Mutating a minibinder against a cyanobacterial anti-sigma factor antagonist

The surface this binder covered was a mostly helical patch on an anti-sigma factor antagonist from Cyanophyceae, with nonpolar side chains bordered by polar groups and a short loop. The binder, a 75-residue minibinder, lay against it with its first and third helices. All the structures and binding effects here came from a prediction model, and none was measured in a lab.

Target sequence: MPPIATNSIVKVVRPSDSLNGNKINSFLKEVSEAISTETKAVLINLQDVIFMDSSGLGAIVSAFKTVCSVGVRFAICSINDQVKMLFELTGMDQVFDIFADQDEFVSKVLLS

Starting binder: SQKEILKEAFFFFAGRAKTLADEGGLSEEKKKYFNDARKELEEEEKNATTPDDYIDLIVRILKLILKIIDAIKNQ

Predicted structure:
């Protein structure tokens, strides 16, 4: 498992359309299952999320708690303009590590 | 340190909560309710000693922010 070993050190969770209702539980299960003894970072890839409301933001907060409580790095990437506006409104954009896309995360975090 | 980074994040979010509550056009009753909740979290911060304490505080202040935003949206 050569240069990245993203399945053992960096785990990517990519929810498929929106974070609401019944999809929140499956998302949080994926986040929890992404953490192993070798995991150094969990990257939430929001590329497929076209719309988010307060319940989706709550899911992001729950993921942050799960990941950071075990000392693992929490990062987000690929947010659209609607999600970005919510992050700016709440201030999450000033505190969470947000990357334009997964390639930027790899470049700035894994190669630095 | 990790604790100091988390402490800075908590107070940043507390400031955000205050701004949203004060400037969101809420009734005086709701404004007081949300600011009292924020102040209670700031008082609890005085007893926070570990990174886990601050993670808990950050989660709670963010959930408060979400409640404030919902209240602004529904008025």
């Amino acid at each position: 498992m050569p240069p990245i070993a993203t399945n053992s050190i960096v785990k990517v969770v990519r929810p498929s359309d929106s974070l609401n209702g019944n999809k929140i539980n499956s998302f949080l299960k994926e986040v929890s299952e992404a953490i192993s003894t070798e995991t150094k970072a969990v990257l939430i890839n929001l590329q497929d999320v076209i719309f988010m409301d307060s319940s989706g933001l709550g899911a992001i907060v729950s993921a942050f708690k799960t990941v950071c409580s075990v000392g693992v790095r929490f990062a987000i990437c690929s947010i659209n303009d609607q999600v970005k506006m919510l992050f700016e409104l709440t201030g999450m954009d000033q505190v969470f590590d947000i990357f334009a896309d997964q390639d930027e995360f790899v470049s700035k975090v894994l190669l630095s | 340190s990790q604790k100091e980074i988390l402490k800075e994040a908590f107070f940043f979010f507390a400031g955000r909560a205050k701004t949203l509550a004060d400037e969101g056009g809420l009734s005086e009753e709701k404004k007081k309710y949300f600011n009292d909740a924020r102040k209670e979290l700031e008082e609890e911060e005085k007893n926070a000693t570990t990174p886990d304490d601050y993670i808990d505080l950050i989660v709670r202040i963010l959930k408060l922010i979400l409640k404030i935003i919902d209240a602004i949206k529904n008025q």

Each mutant was built on the running best and compared with it. Mutations are always in the binder, and target residues are labelled as such.

The first mutant was Arg16→Leu, in helix 1. The arginine had hydrogen-bonded to the backbone of target Leu89 and lain against target Thr90 and Gly91. Compared with the running best, the mutation produced far looser predicted binding. The model could not place the binder reliably. Leucine is shorter and has no side-chain donor, so it probably removed an anchor to the target backbone.

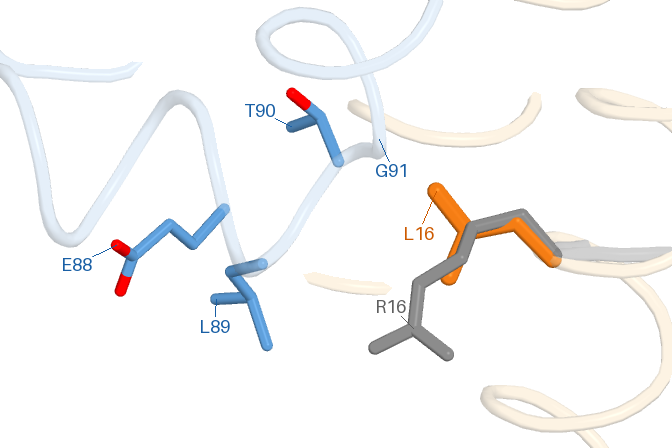
Arg16→Leu overlaid on the earlier pose by target Glu88 to Gly91, with the old side chain gray, the new one orange and target residues blue. Here and below, any dashes link polar atoms that lie close in one sampled model; some don't hold up in repeat predictions, and the text doesn't count them.

Next came Leu66→Met, Ile69→Tyr and Asp70→Tyr, in helix 3. The old residues had met target Leu57, Leu89 and Ser54 respectively, the aspartate through a hydrogen bond. Computed binding came out much weaker. Met66 reached target Ser54, Leu57 and Leu86, and Tyr69 stayed on target Leu89, but Tyr70 found no lasting partner. The binder shifted, with Ile58 leaving target Phe64. Added bulk and the lost hydrogen bond were both plausible causes.

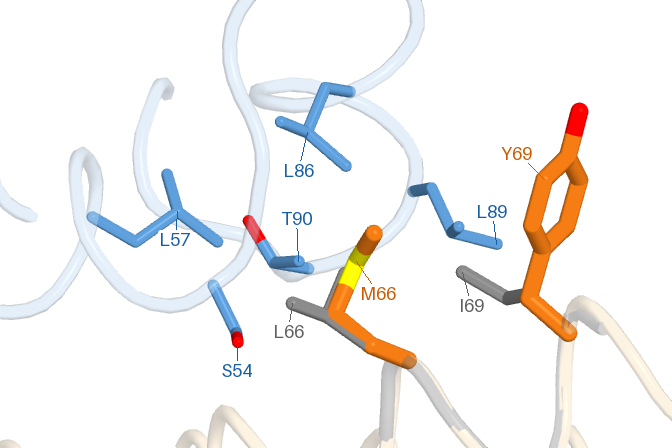
Leu66→Met and Ile69→Tyr near target Ser54, Leu57, Leu86 and Leu89, with the old binder overlaid on the new pose.

Another mutant combined Phe12→Tyr, Arg16→His, Asn47→Lys and Gln75→Asn. Phe12 had rested on target Gly91, Gln94 and Val95, Arg16 held the target backbone, and the other two were off the interface. What this did to predicted binding was weaken it. Tyr12 kept the same neighbours. His16 still bonded to target Leu89 but lost target Gly91, and binder Asp70 let go of target Ser54. Histidine may have been only a partial substitute for the longer, charged arginine.

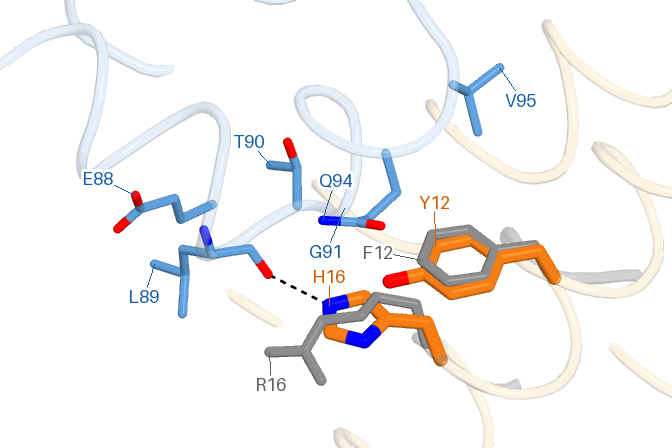
Arg16→His and Phe12→Tyr beside target Glu88 to Gly91, Gln94 and Val95.

Then came Arg16→Tyr, Asn47→Lys and Leu62→Ile, which changed the backbone-bonding arginine, a noncontacting asparagine and a leucine seated on target Val61 and Met92. The modelled hold on the target became far looser, and no dependable pose emerged. Losing the arginine could have been enough, although isoleucine's branching near the backbone may also have fitted poorly.

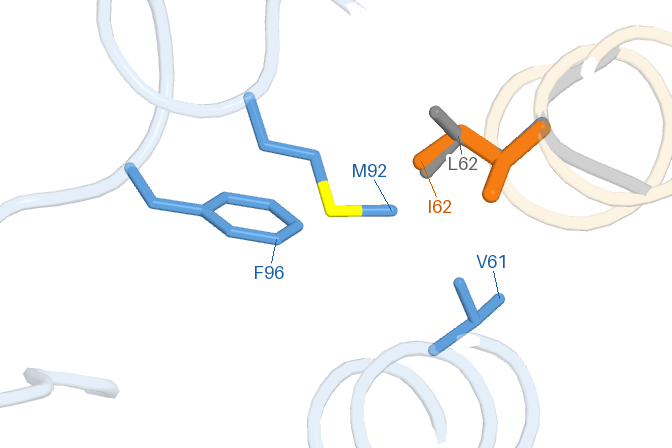
Leu62→Ile overlaid on the earlier pose near target Val61, Met92 and Phe96.

In the mutant with Ala21→Val, Lys63→Asp and Ile69→Ser, only the isoleucine had been in steady contact, with target Leu89. With these mutations, recognition of the target was predicted to deteriorate sharply. Asp63 hydrogen-bonded to target Ser54, Ser69 remained against target Leu89, and Val21 stayed clear. The binder moved and gave up contacts with target Phe64 and Val95 through Ile58 and Ala9. A polar serine against leucine was one possible cost.

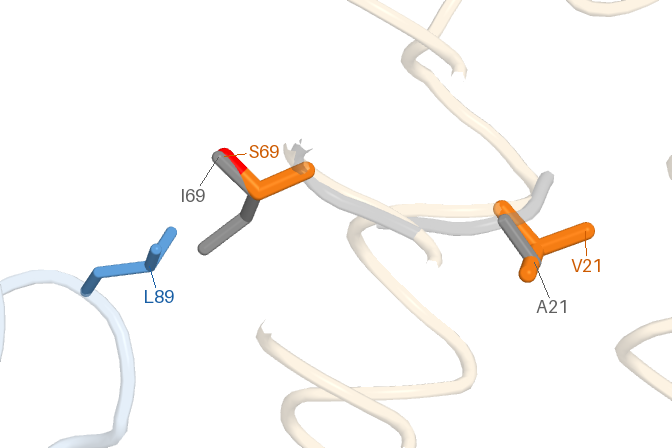
Ile69→Ser and Ala21→Val with target Leu89, the old binder overlaid on the new pose.

Gln2→Glu changed a residue at the start of helix 1 that had no lasting target contact. Against the running best, it produced tighter predicted binding and was carried forward. Glu2 had no steady partner either, so contacts did not explain the gain. A negative charge often stabilizes the beginning of a helix, which may have helped.

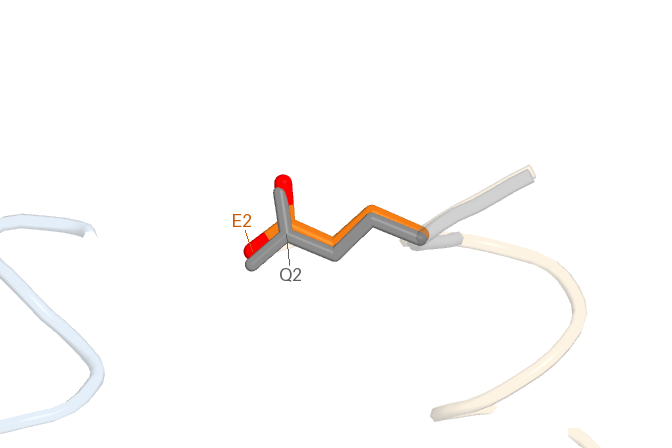
Gln2→Glu, with no target residue near enough to draw.

Leu20→Phe, Ile55→Asn and Ile65→His replaced residues that had touched, in turn, target Leu89, target Lys65 and Cys68, and target Thr90. The computed result was much weaker binding. The model settled on no clear arrangement, so the effects of a bulkier ring and the polar substitutions could not be separated.

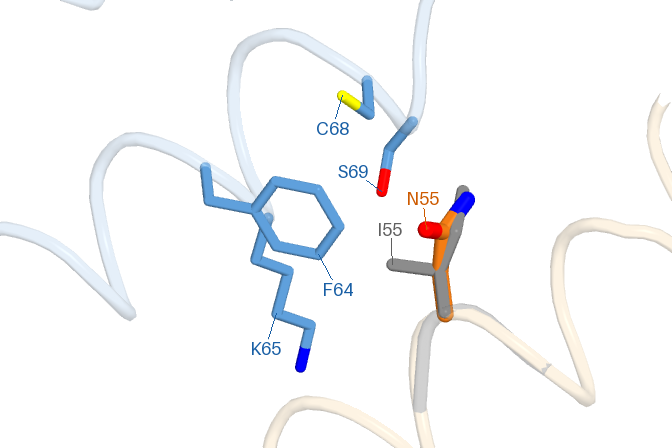
Ile55→Asn overlaid on the earlier pose near target Phe64, Lys65, Cys68 and Ser69.

The next mutant carried Ile55→Asp, Lys63→Asp and Ile69→Ala. Ile55 had lain on target Lys65 and Cys68, Ile69 on target Leu89, and Lys63 on nothing. Their effect on predicted binding was to strengthen it, and this became the running best. Asp55 formed a salt bridge with target Lys65, Asp63 hydrogen-bonded to target Ser54, and Ala69 still touched target Leu89. The pose shifted, bringing Ile5 onto target Phe64 and Lys65 and taking Ala9 off target Val95. Asp63 had made the same bond in a losing mutant, so the new charge pairing was an appealing explanation, though it was never isolated.

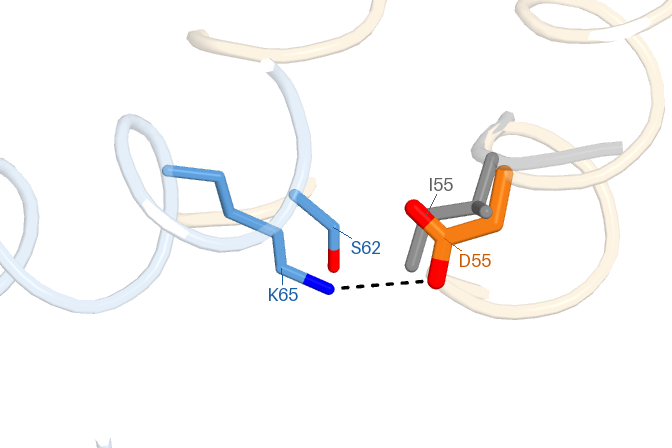
Ile55→Asp beside target Ser62 and Lys65, with the old binder overlaid on the new pose.

Glu2→Asn, Ile5→Tyr, Leu20→Val and Val59→Gln followed. Glu2 had come to touch target Lys65, Ile5 covered target Phe64, Lys65, Cys68 and Ser69, Val59 met target Ser55, and Leu20 was now free of the target. The predicted grip was far looser. Asn2 and Gln59 kept their partners, but Tyr5 only grazed target Cys68, Val20 only brushed target Leu89, and the Asp55 salt bridge disappeared. The ring probably could not sit where isoleucine had.

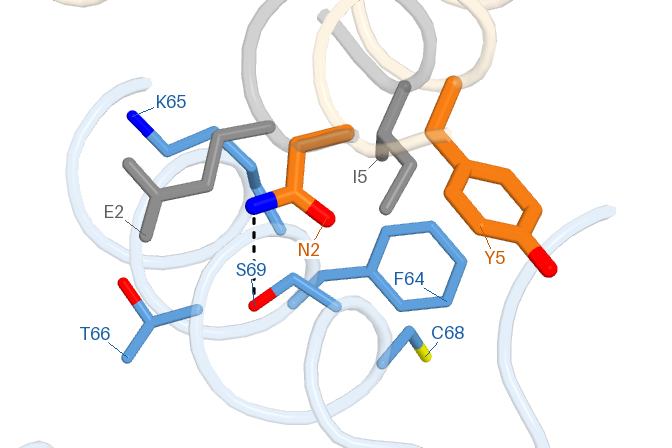
Ile5→Tyr and Glu2→Asn near target Phe64, Lys65, Thr66, Cys68 and Ser69.

Arg16→Val, Val59→Thr, Asp63→Trp and Leu66→Trp were made together. Arg16 now bonded to the backbone of target Glu88 and Leu89, Val59 touched target Ser55, Asp63 bonded to target Ser54, and Leu66 lay on target Ser54 and Leu86. Modelled recognition deteriorated severely, leaving no trustworthy pose. Polar anchors were gone at both sites, and the tryptophans may have crowded the target helix.

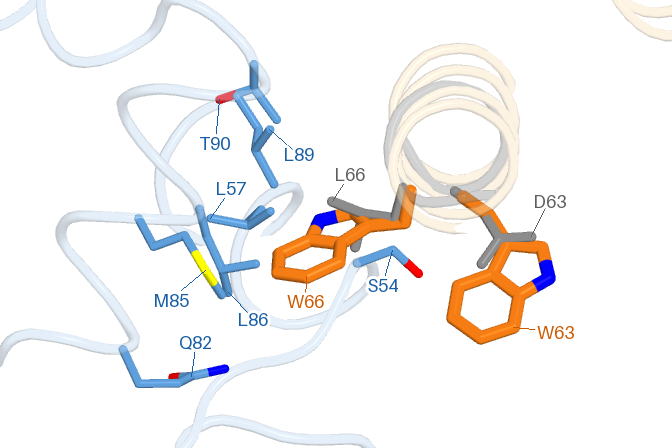
Leu66→Trp and Asp63→Trp overlaid on the earlier pose near target Ser54, Leu57, Leu86 and Leu89.

Asp22→Glu lengthened a helix 1 residue with no steady target contact. It produced predicted binding about equivalent to the running best and was not kept. Glu22 also stayed off the target, as might be expected of such a conservative swap.

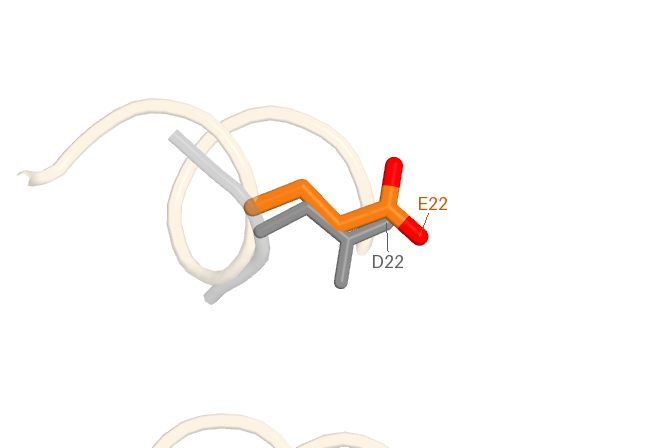
Asp22→Glu, with no target residue within drawing range.

Next were Lys3→Glu, Pro51→Glu, Asp63→Phe and Ala69→Ile. Lys3 had been off the interface, Pro51 skimmed target Lys65, Asp63 bonded to target Ser54, and Ala69 touched target Leu89. The calculation gave much weaker binding and no reliable placement. Phenylalanine cannot accept serine's hydrogen bond, and the shifted pose may no longer have had room for the original isoleucine.

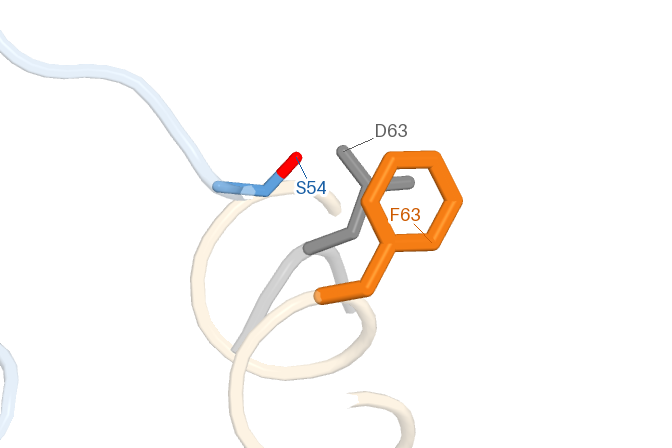
Asp63→Phe beside target Ser54.

Ile65→Asn replaced a helix 3 residue resting on target Thr90. What it did to predicted binding was leave it about as it was, so the running best stood. Asn65 only brushed target Leu89 and Thr90, while binder Leu66 picked up target Leu57. Either the isoleucine contributed little or its neighbour compensated.

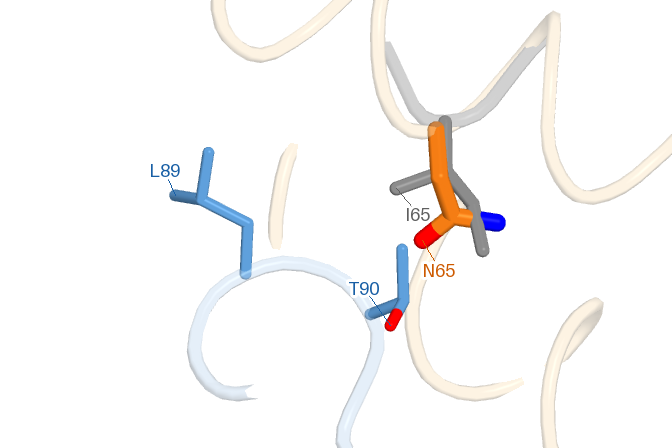
Ile65→Asn next to target Leu89 and Thr90.

Glu2→Ala, Phe13→Thr and Arg16→Ile all fell in helix 1. Glu2 had touched target Lys65, Phe13 covered target Val61, Thr90 and Met92, and Arg16 held the backbone of target Glu88 and Leu89. The computed hold was far looser, with the binder's position left uncertain. Removing a large nonpolar ring and the backbone bonds together probably stripped this helix of its main supports.

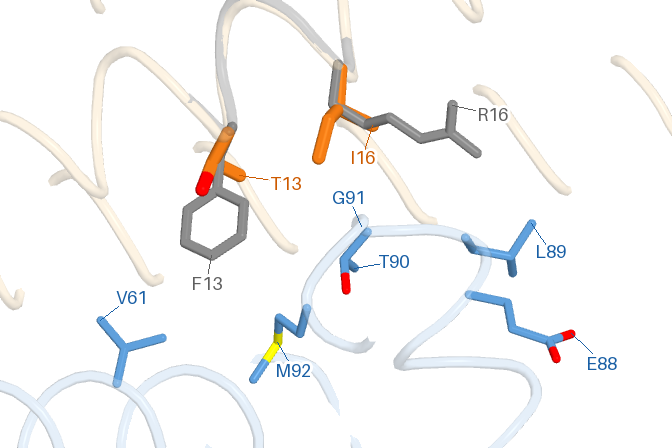
Arg16→Ile and Phe13→Thr overlaid on the earlier pose near target Val61 and Glu88 to Met92.

Then came Ala9→Phe, Phe12→Tyr, Lys31→Glu and Glu40→Lys. Ala9 had hardly reached target Val61, Phe12 lay on target Gly91 and Val95, and the two helix 2 residues made no contact. Recognition was predicted to improve, and all four were carried forward. Phe9 spread across target Val61, Phe64, Val95 and Phe96, while Tyr12 added a hydrogen bond to the backbone of target Gly91. Glu31 and Lys40 stayed off the target, and Ile5 left target Cys68. Filling a nonpolar hollow seemed the likeliest benefit, but Tyr12 and the charge swaps could have shared in it.

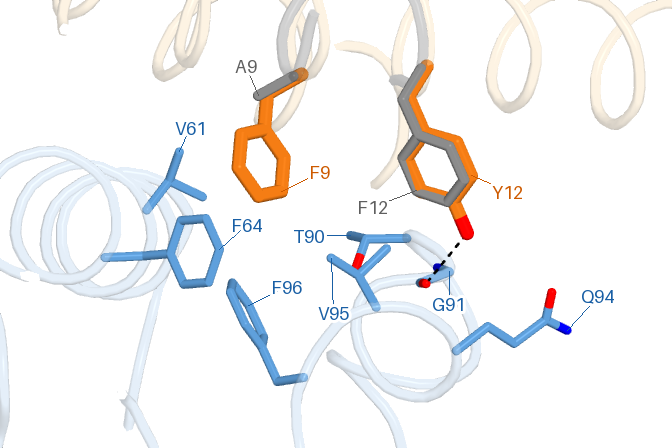
Phe12→Tyr and Ala9→Phe among target Val61, Phe64, Gly91, Val95 and Phe96.

Leu6→Phe, Phe9→Leu, Val59→Asn and Leu62→Ile changed residues that had touched, respectively, target Lys65, that nonpolar hollow, target Ser55, and target Leu57 and Thr90. Against the running best, they produced far looser predicted binding. Leu9 reached only target Phe64, and Phe6 and Asn59 made glancing contact. Ile62 met target Leu57, Val61 and Met92, and Glu2 gained a salt bridge to target Lys65, but Asp63 lost target Ser54. The new contacts apparently could not offset an underfilled hollow and a broken hydrogen bond.

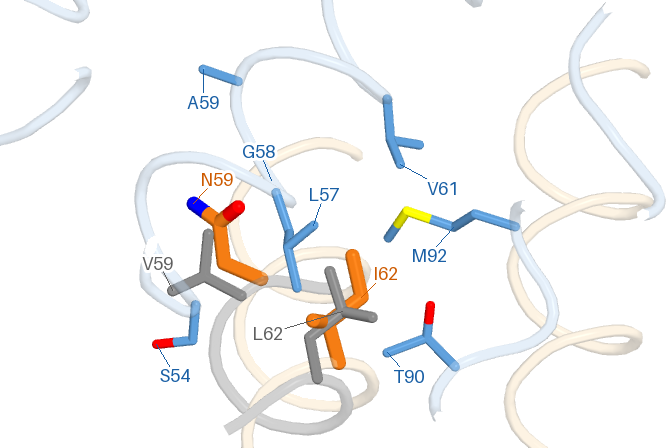
Leu62→Ile and Val59→Asn near target Leu57, Gly58, Ala59, Val61 and Met92.

Asp55→Glu lengthened the acid that now hydrogen-bonded to target Ser62 as well as pairing with target Lys65. Computed binding was essentially unaltered, and the aspartate stayed. Glu55 made the same bonds, suggesting that the carboxylate mattered more than its exact reach.

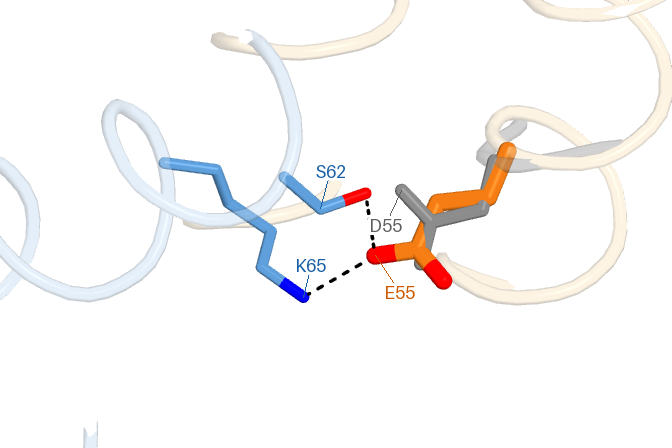
Asp55→Glu beside target Ser62 and Lys65.

Asp55→Ala, Val59→Met and Asp63→Ser replaced the acid bonded to target Ser62 and Lys65, the valine on target Ser55, and the acid bonded to target Ser54. They weakened predicted binding greatly. Ala55 merely rested on target Lys65, Met59 lay on target Gly58, and Ser63 scarcely reached target Ser54. Phe9 also came off target Val61. Losing both carboxylates probably left helix 3 poorly fixed in place.

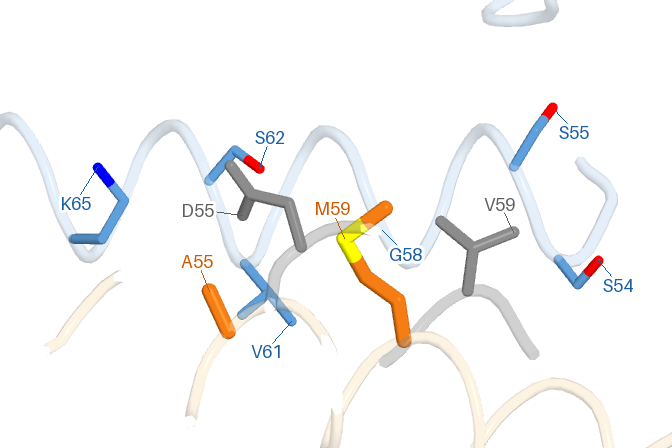
Val59→Met and Asp55→Ala near target Ser54, Ser55, Gly58, Ser62 and Lys65.

Phe13→Met, Asp55→Glu and Ala69→Lys changed the ring on target Val61, Thr90 and Met92, the acid on target Ser62 and Lys65, and the alanine on target Leu89. The modelled hold became far looser, and no convincing pose remained. Glu55 had been harmless alone, so suspicion fell on the lost ring, the lysine's charge beside a leucine, or both.

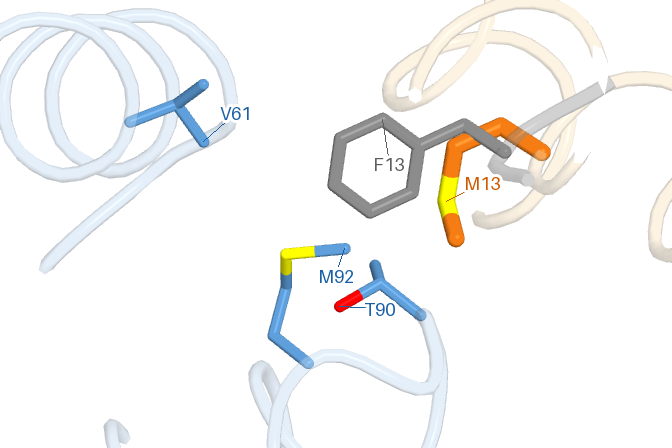
Phe13→Met near target Val61, Thr90 and Met92.

The best design overall carried Gln2→Glu, Ala9→Phe, Phe12→Tyr, Lys31→Glu, Glu40→Lys, Ile55→Asp, Lys63→Asp and Ile69→Ala. It was predicted to bind far better than the start, with a confidently modelled interface.

Final binder: SEKEILKEFFFYFAGRAKTLADEGGLSEEKEKYFNDARKKLEEEEKNATTPDDYDDLIVRILDLILKIADAIKNQ

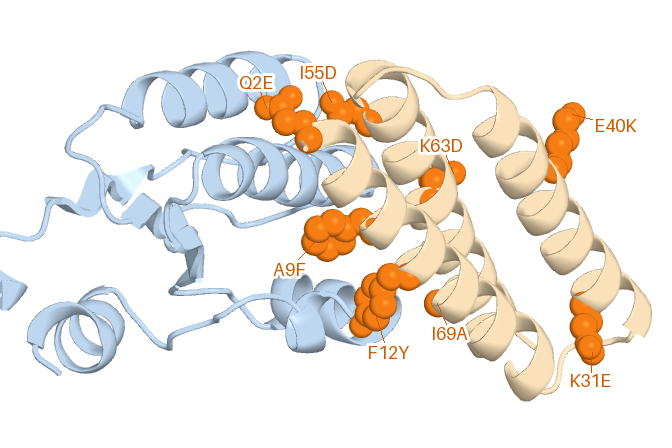
The final complex, with the target pale blue, the binder pale orange and side chains that differ from the start as orange spheres.

The predictions favored a nonpolar centre with polar anchors around it. At the centre, that meant phenylalanines at binder positions 9 and 13, covering target Val61, Phe64, Met92, Val95 and Phe96, flanked by aliphatic Ile5, Leu62 and Leu66. Around it, they favored Arg16 and Tyr12 bonding to the backbone of target Glu88, Leu89 and Gly91, either acid at binder position 55 facing target Ser62 and Lys65, and Asp63 facing target Ser54. A small alanine sufficed against target Leu89, and binder positions 22 and 65 tolerated the swaps tried.

The clearest thing to avoid was replacing Arg16: every mutant that did so had weaker predicted binding, including the one that changed nothing else. The predictions also went against shrinking the central rings, removing the acids, placing aromatics at binder positions 5, 63 or 66, and putting polar residues at 69, though those warnings all came from mutants with several changes at once.